# What makes a minibinder better against a bacterial exonuclease domain?

The target is an exonuclease domain-containing protein from bacteria, possibly one domain of a longer chain.

Target sequence: MSFDPRRQQVVEQALQWINEKPVFLDTETTGLDKNAEIIEIAVIDQDGSTLFESFVRPYRPIPPDLTAIHQIENSMVKNAPTFPVVWASLRSLILDRKVAVYNAEFDLRMMRQSYEVYKLPWKERLSTFDVMKLYAAYRGQWDQARRAYRFFKLEEAGQSMNIPLPNSHRAADDARLTRALLYKIAGLNY

Starting minibinder: MKYNFKENFKKYSEEEKLSILNELYEMGYVTKLEKKMYAKGIEEGDDDLIEKLADVYEDFMRMR

In silico complex, binder last:
């Protein structure tokens, strides 16, 4: 196998991130638009255990096309706490931690939108590691039109790295797969 | 599955489609040129471009 300094730098970055003992976060949502909201959130600790897992009751109903992806129906979330209530329980578990996410900008935006729909100011700053961008650099397929490495679906990344964990589009499973992917990039067992 | 992204995406309002497009652009999933192309397609009711955008949106939502 030929030596690749870029890939070696990515491996070393993964090792450094793991050494910072991050948590792994994933969310499921009602979509992507300016009104989209979190409907499920999970946080997996560095050792793979569940720190937090909850459904979230959205202000607006779940569109059917999103239910087709994550299998979360309105009936499943109708009695769940709202995002400000969920955040009140969650924040102390993660504010002082590095938070690894597959596409961190998405989940950070969804947290802000889900909080602000209740006319509450979002003032939180999370320190995040974006595993999607790390894996993209690991694969090294430059996309000139986007001036970035090609992004890969989490399922594709897991399969390519021979990780038998599911990408079920449910928050805890996807957070565990993200964790496994980070460890595999670093050349470690998970 | 009885619902799919193309069928449901076409039902979104023009404002909703443009909002989704803008978020895809801001997250780096579409380029500036692609954003301009898709926005024109939405405004003109170009079914082919709207369906292609629906595929991009589904691909993004299945990213993780």
């Amino acid at each position: 196998m030929s030596f690749d300094p870029r890939r070696q730098q990515v491996v070393e970055q993964a090792l450094q991130w793991i050494n910072e003992k991050p948590v792994f976060l994933d969310t499921e949502t009602t979509g992507l638009d300016k009104n989209a909201e979190i409907i499920e959130i999970a946080v997996i600790d560095q050792d793979g255990s569940t720190l937090f897992e909850s459904f979230v009751r959205p202000y607006r109903p779940i569109p059917p096309d999103l239910t087709a992806i994550h299998q979360i129906e309105n009936s499943m979330v109708k009695n769940a706490p709202t995002f400000p209530v969920v955040w009140a329980s969650l924040r102390s578990l993660i504010l002082d931690r590095k938070v690894a996410v597959y596409n961190a900008e998405f989940d950070l935006r969804m947290m802000r939108q889900s909080y602000e729909v209740y006319k509450l100011p979002w003032k939180e700053r999370l320190s995040t590691f974006d595993v999607m961008k790390l894996y993209a650099a690991y694969r090294g397929q430059w996309d000139q039109a986007r001036r970035a490495y090609r992004f890969f679906k989490l399922e594709e990344a897991g399969q390519s790295m021979n990780i038998p964990l599911p990408n079920s589009h449910r928050a805890a499973d996807d957070a565990r797969l993200t964790r496994a992917l980070l460890y595999k990039i670093a050349g470690l067992n998970y | 599955m009885k619902y799919n992204f193309k069928e449901n995406f076409k039902k979104y309002s023009e404002e909703e489609k443009l909002s989704i497009l803008n978020e895809l652009y801001e997250m780096g999933y579409v380029t500036k040129l692609e954003k301009k192309m898709y926005a024109k397609g939405i405004e003109e009711g170009d079914d082919d471009l709207i369906e292609k955008l629906a595929d991009v949106y589904e691909d993004f939502m299945r990213m993780r």

Everything below, structures and binding effects alike, is computed; it may be plausible, but nobody has measured it.

## 1. F5Y, L24V and F60R

The template is the starting binder. Its Phe5 (first helix) packs on the target's Asp65 and Ile69, Leu24 (second helix) on Leu32, and Phe60 (last helix) on Leu32 and Phe106. This design changes all three.

Together, the substitutions are predicted to weaken binding to the target greatly. The template stays. The variant has no reliable modelled pose, so its new contacts can't be read. F60R may contribute, since it puts a charge where an aromatic ring met nonpolar side chains, but the three changes can't be separated.

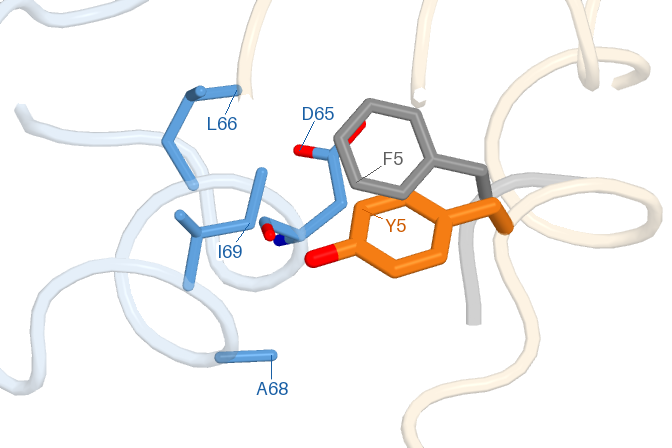
F5Y, with the old side chain in gray, the new one in orange and the target's Asp65, Leu66, Ala68 and Ile69 in blue; the variant is laid onto the earlier design's pose. Only one of the repeated predictions is pictured each time, with dashes for its possible hydrogen bonds; the text counts only contacts that most of the models share.

## 2. Y12L

Tyr12 sits in a binder loop and hydrogen-bonds to the target's Asp65. Here it becomes leucine, with nothing else altered.

One would expect the Y12L variant to bind the target more weakly than the template, which is kept. Leu12 hardly reaches Asp65. Elsewhere, the binder's Tyr3 gains packing on the target's Thr67 and Glu73, while its Glu26 loses a salt bridge with Arg109. The likely reason is polarity: leucine's side chain can't hydrogen-bond to an acid.

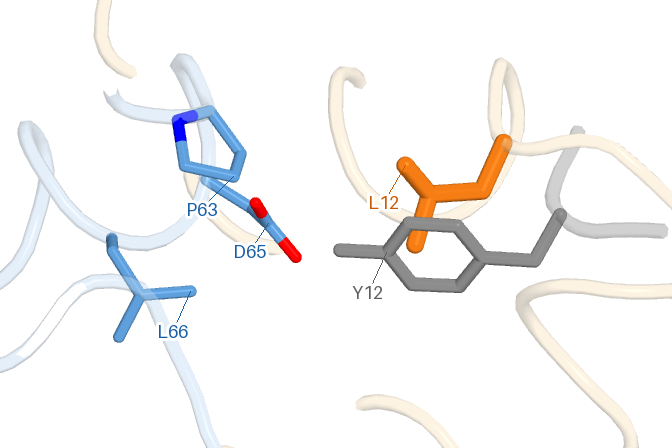
Y12L beside the target's Pro63, Asp65 and Leu66.

## 3. E23S

Glu23, on the second helix, packs on the target's Leu32 and Arg109 and forms a salt bridge with Arg109. The single substitution is a short, neutral serine.

What E23S does to binding, relative to the template, is improve it, according to the prediction. It is carried forward. Ser23 still packs on Leu32, and its side chain now hydrogen-bonds to that residue's backbone. This small polar contact probably makes up for the lost salt bridge, especially as the binder's Glu26 still pairs with Arg109.

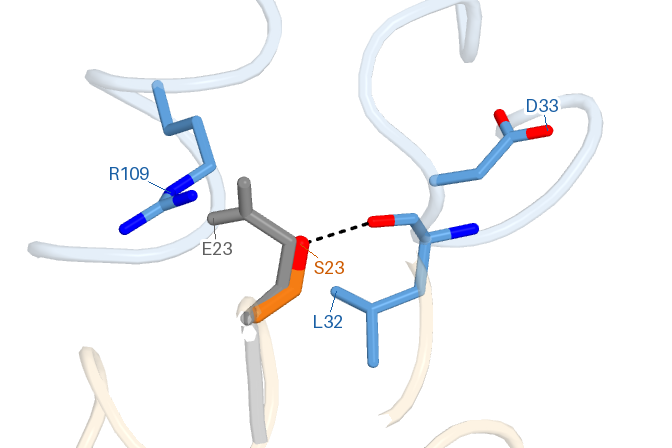
E23S beside the target's Leu32, Asp33 and Arg109.

## 4. F5H, Y12F, L24I and M61Q

Four residues change on the new template. Phe5 packs on the target's Asp65, Tyr12 hydrogen-bonds to the same residue, Leu24 packs on Leu32, and Met61 (last helix) packs on Gly31 and Leu66.

With this set, the predicted affinity of the binder for the target falls sharply, and the template stands. His5, Phe12 and Ile24 all lack a steady target contact, and Gln61 moves to Ile69. The binder's Glu26 also loses its salt bridge with Arg109. Phe12 has no hydroxyl to hydrogen-bond with Asp65, which may be part of the problem, but the blame is shared.

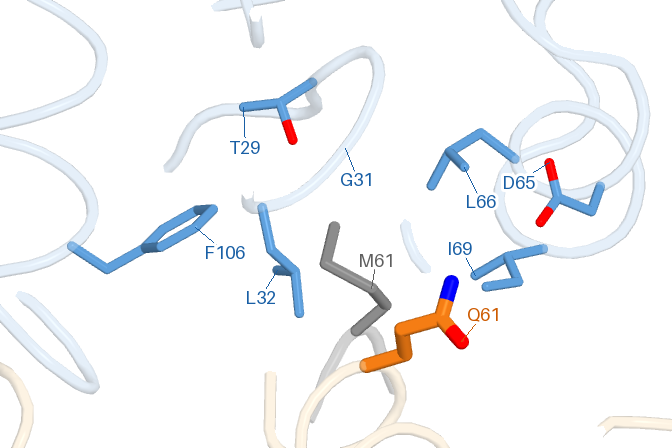
M61Q beside the target's Thr29, Gly31, Leu32, Asp65, Leu66, Ile69 and Phe106.

## 5. S23A, E34W, M61L and R64A

Ser23 holds Leu32 as described above. Glu34, on the third helix, forms a salt bridge with the target's Arg146, and Met61 packs on Gly31 and Leu66. Arg64, near the chain's end, has salt bridges with Asp26 and Asp107, a side-chain hydrogen bond to the backbone of Thr27, and packing on Tyr102 and Phe106.

Put simply, this combination is predicted to make the binder stick to the target about as well as before, so the template is retained. Ala23 still packs on Leu32, and Leu61 adds Ile69 to Met61's contacts. Trp34 touches nothing steadily, and Ala64 keeps only a backbone hydrogen bond, now to Asn167. The contacts don't explain why losing so much charge pairing costs so little.

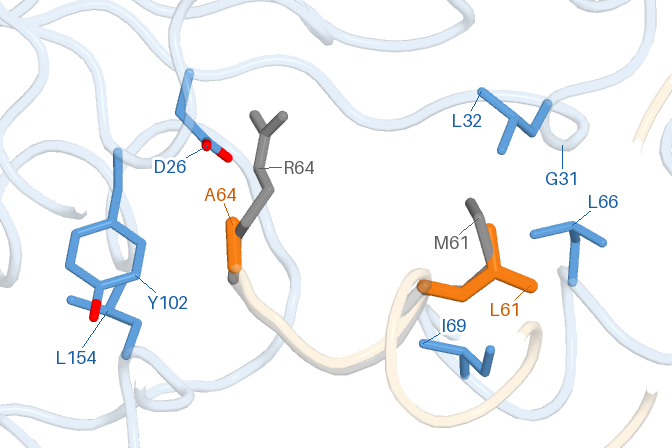
R64A and M61L beside the target's Asp26, Gly31, Leu32, Leu66, Ile69, Tyr102 and Leu154.

## 6. E26D, Y57I and R62H

Glu26 (second helix) forms a salt bridge with the target's Arg109. On the last helix, Tyr57 packs on Leu32 and Arg62 on Ile69.

The trio is predicted to weaken binding to the target severely, and none of it is kept. Asp26 preserves the salt bridge, and His62 packs on both Ile69 and Lys153. Ile57, however, makes only slight contact with Leu32. Loss of the aromatic ring's packing is a reasonable suspect, though not an isolated one.

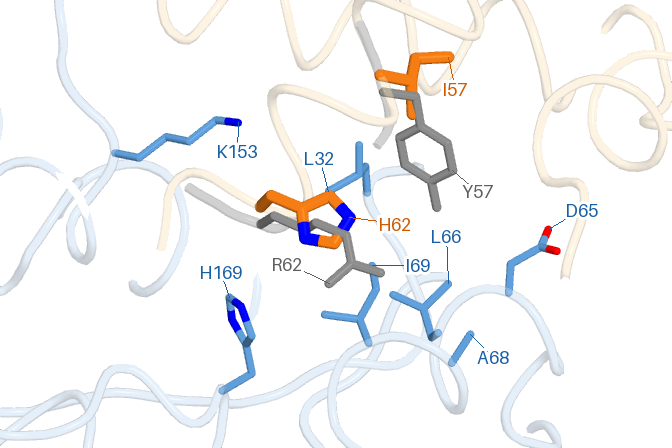
R62H and Y57I beside the target's Leu32, Asp65, Leu66, Ala68, Ile69, Lys153 and His169.

## 7. M27L, R62T and R64K

Met27, on the second helix, packs on the target's Leu32, Glu105 and Phe106. Arg62 packs on Ile69, and Arg64 pairs with Asp26 and Asp107.

One would expect this variant to bind the target more tightly than the template, and all three substitutions are carried forward. Leu27 keeps Glu105 and Phe106. Thr62 stays on Ile69 and gains a hydrogen bond to Lys153. Lys64 keeps both salt bridges and hydrogen-bonds through its side chain to the backbone of Tyr102. Lysine probably works here because it retains the positive charge facing two acids, but which change brings the gain is unresolved.

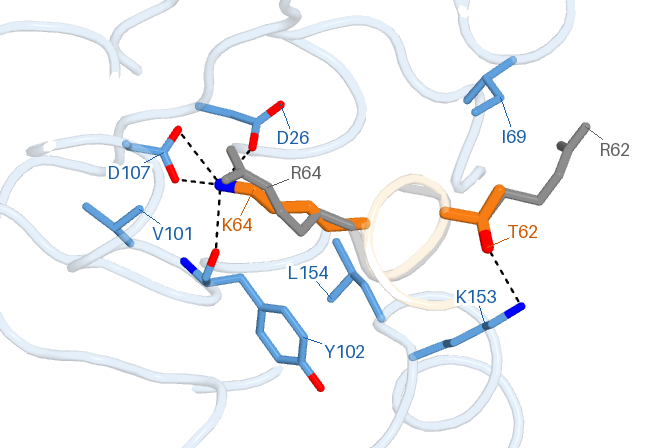
R64K and R62T beside the target's Asp26, Ile69, Val101, Tyr102, Asp107, Lys153 and Leu154.

## 8. F5L, N8S and S23P

In the updated template, Phe5 packs on the target's Asp65, and Asn8, also on the first helix, packs on and hydrogen-bonds to it. Ser23 packs on Leu32 and hydrogen-bonds to its backbone.

What these substitutions do to binding, relative to the template, is essentially nothing, by prediction. The template remains. Leu5 and Ser8 still pack on Asp65, while Pro23 packs on Leu32 and Arg109. The retained packing may offset the lost hydrogen bonds.

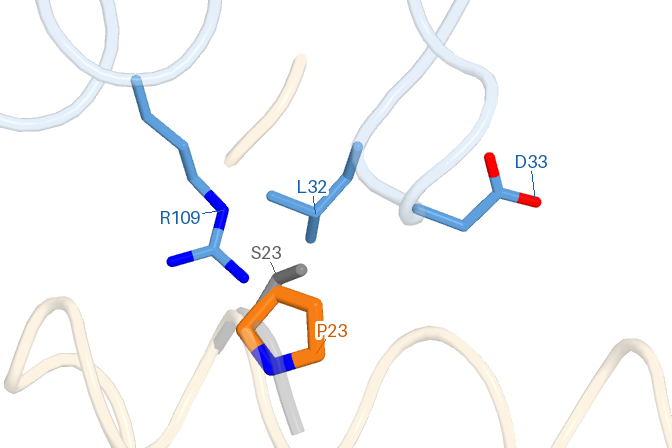
S23P beside the target's Leu32, Asp33 and Arg109.

## 9. Y29K, Y57F, F60I and M63A

Tyr29, in a loop, packs on the target's Phe151 and makes a backbone hydrogen bond to Arg146. Tyr57 packs on Leu32, and Phe60 on Leu32 and Phe106. Met63 packs on Tyr102, Met132 and Lys153, with a backbone-to-backbone hydrogen bond to Leu154.

With these four changes, the affinity of the binder for the target is expected to fall, and the template is unchanged. Lys29 keeps Phe151 but not the hydrogen bond, and Phe57 still packs on Leu32. Ile60 has only a faint contact with Leu32, and Ala63 retains just its backbone bond. The smaller side chains at 60 and 63 probably bury less nonpolar surface.

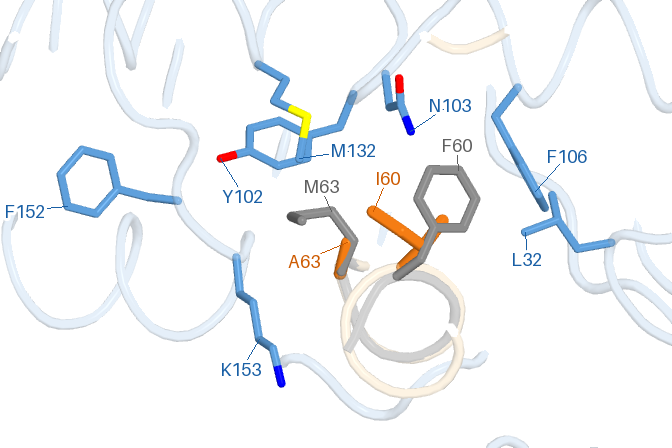
M63A and F60I beside the target's Leu32, Tyr102, Asn103, Phe106, Met132, Phe152 and Lys153.

## 10. Y3M, I20V and E34S

Tyr3, in the opening loop, packs on the target's Ala68. Ile20 (second helix) packs on Asp33, and Glu34 pairs with Arg146.

Put simply, this design is predicted to stick to the target far less tightly, so the template carries on. Met3 shifts to Ile69, Val20 stays on Asp33, and Ser34 has no steady contact. The missing salt bridge is a poor explanation by itself, because E34W also lost it in a design predicted to bind about as well as its template. The contacts don't settle the cause.

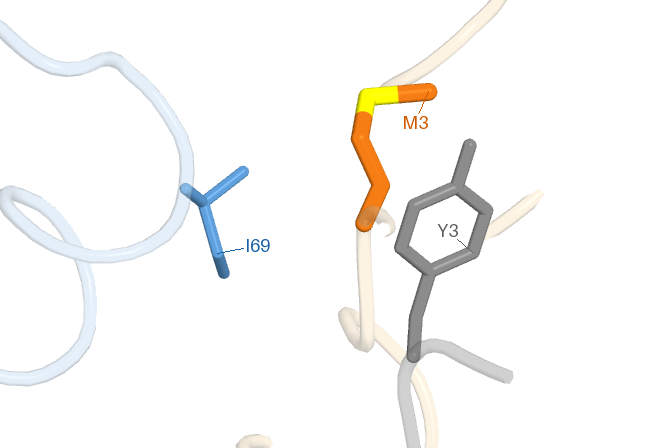
Y3M beside the target's Ile69, with the old binder laid onto the new pose.

## 11. Y3R, E26M, Y57L and K64R

Tyr3 packs on the target's Ala68, Glu26 pairs with Arg109, Tyr57 packs on Leu32, and Lys64 pairs with Asp26 and Asp107.

The combination is predicted to weaken binding to the target by a large margin, and the template holds. Arg3 only grazes Ala68, and Met26 does little more with Glu105 and Arg109. Leu57 still packs on Leu32, and Arg64 keeps both salt bridges. Methionine has no charge to pair with Arg109, which may matter, but no single change can be blamed.

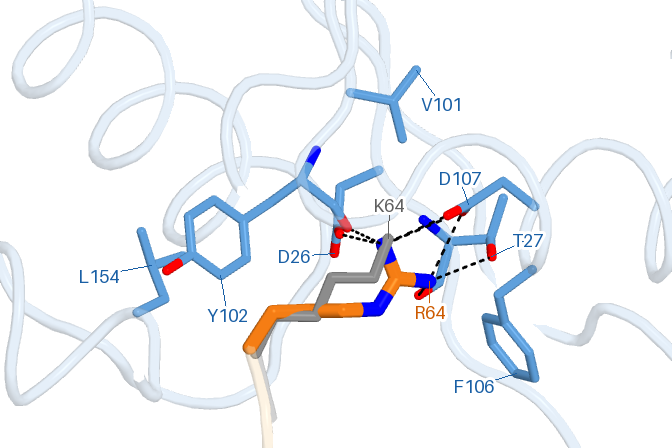
K64R beside the target's Asp26, Thr27, Val101, Tyr102, Phe106, Asp107 and Leu154.

## 12. I20Y

Ile20 packs on the target's Asp33 from the second helix. A much larger tyrosine replaces it, alone.

One would expect the I20Y variant to bind the target much more weakly than the template, which stays in place. Tyr20 actually touches more, packing on both Leu32 and Asp33. Meanwhile, the binder's Asn8 loses its packing on Asp65, and Ser19 its packing on Asp33. The added bulk probably disturbs the neighboring fit.

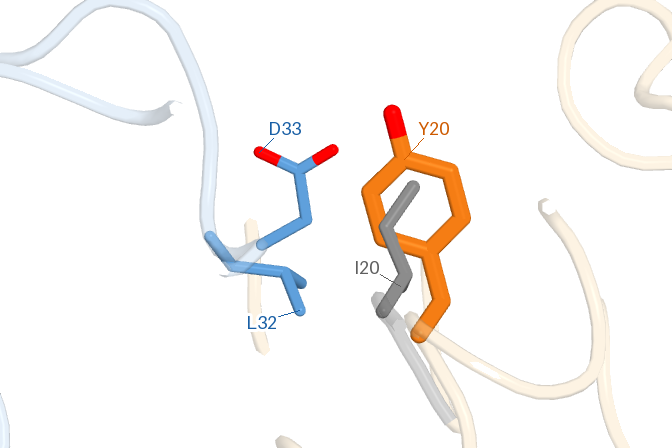
I20Y beside the target's Leu32 and Asp33.

## 13. Y12K, E16N, E58F and M63L

Tyr12 hydrogen-bonds to the target's Asp65. Glu16, on the second helix, lies near Asp33, a residue of like charge. Glu58, on the last helix, has no steady target contact, and Met63 packs on Tyr102, Met132 and Lys153.

What this set does to binding, relative to the template, is improve it, again as a prediction. All four substitutions are carried forward. Lys12 forms a salt bridge with Asp65, Asn16 hydrogen-bonds to Asp33, and Phe58 packs on Ile69. Leu63 keeps Met132, Lys153 and the backbone bond to Leu154. Better charge matching beside the two acids is a likely contributor, but the gain belongs to the set.

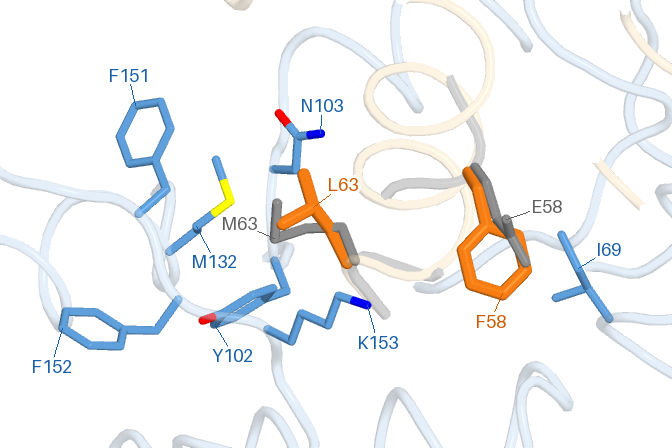
M63L and E58F beside the target's Ile69, Tyr102, Asn103, Met132, Phe151, Phe152 and Lys153.

## 14. T62R

Thr62 packs on the target's Ile69 and His169 and hydrogen-bonds to Lys153. This design restores the starting binder's arginine there.

With T62R, the predicted affinity of the binder for the target stays about where it was, and the template keeps Thr62. Arg62 packs on Ile69 and Lys153 without the hydrogen bond. The binder's Phe58 moves from Ile69 to Asp65, and Met61 picks up Leu66. Packing gained nearby may balance what is lost.

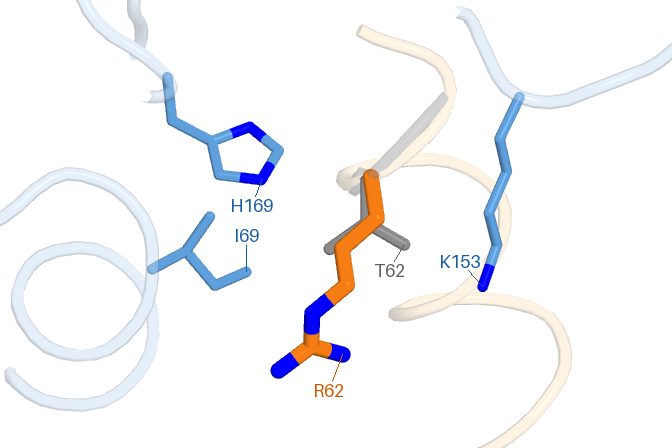
T62R beside the target's Ile69, Lys153 and His169.

## 15. L24I, E26Q, Y29W and F58L

Leu24 packs on the target's Leu32, Glu26 pairs with Arg109, Tyr29 packs on Phe151 with a backbone hydrogen bond to Arg146, and Phe58 packs on Ile69.

Put simply, these changes are predicted to make the binder stick to the target less tightly, and the template is kept. Ile24, Trp29 and Leu58 hold their packing, but Trp29 loses the backbone bond. Gln26 has a hydrogen bond to Arg109 in place of the salt bridge. Losing that charge pairing is one plausible cause among four changes.

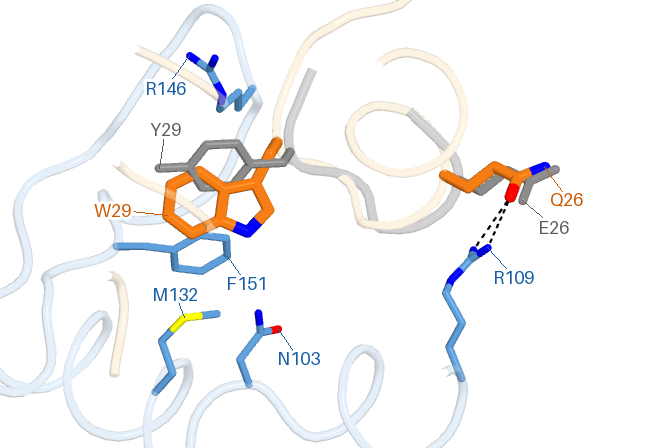
Y29W and E26Q beside the target's Asn103, Arg109, Met132, Arg146 and Phe151.

## The best design and what this target wants

The best design is the template from design 13. It carries E23S, M27L, R62T, R64K, Y12K, E16N, E58F and M63L, and is predicted to bind far more tightly than the starting binder.

Final sequence: MKYNFKENFKKKSEENKLSILNSLYELGYVTKLEKKMYAKGIEEGDDDLIEKLADVYFDFMTLK

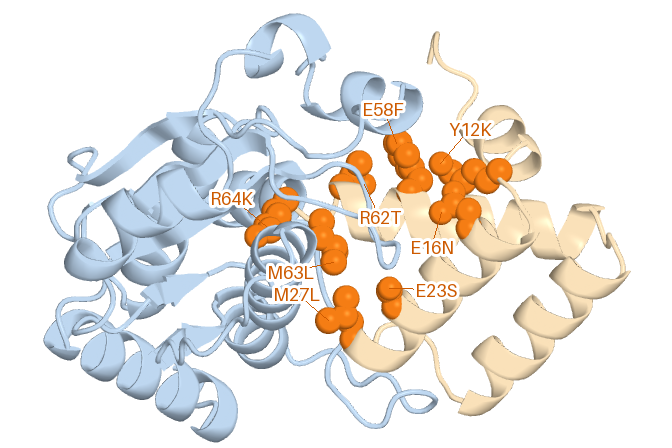
The whole final complex, with the target in pale blue, the binder in pale orange and the side chains that differ from the start as orange spheres.

The clearest lessons come from single substitutions. At position 23, the predictions favor a small serine over glutamate beside the target's Leu32. At 20, they favor isoleucine on Asp33 and disfavor bulky tyrosine. At 12, leucine is unfavorable next to Asp65; lysine fits that acid's charge, though it arrived with other changes. At 62, threonine and arginine look interchangeable.

The rest is more tentative. Asparagine at 16 suits Asp33 better on charge grounds than glutamate does. Glutamate at 26 seems worth keeping opposite Arg109, although even E26D sat in a poor combination. Aromatic residues look safest at 57 and 60, against Leu32 and, for 60, Phe106. Leucine works at 27 and 63 in favorable sets, while alanine at 63 appeared in an unfavorable one. Lysine at 64 answers Asp26 and Asp107, yet R64A was tolerated in its set, so that charge may not be essential.

Overall, the predictions favor nonpolar packing around Leu32, Phe106 and Ile69, positive charge or hydrogen bonding toward the target's acids, and small polar groups where space is short. They advise against extra bulk at 20 and against giving up the polar contact at 12.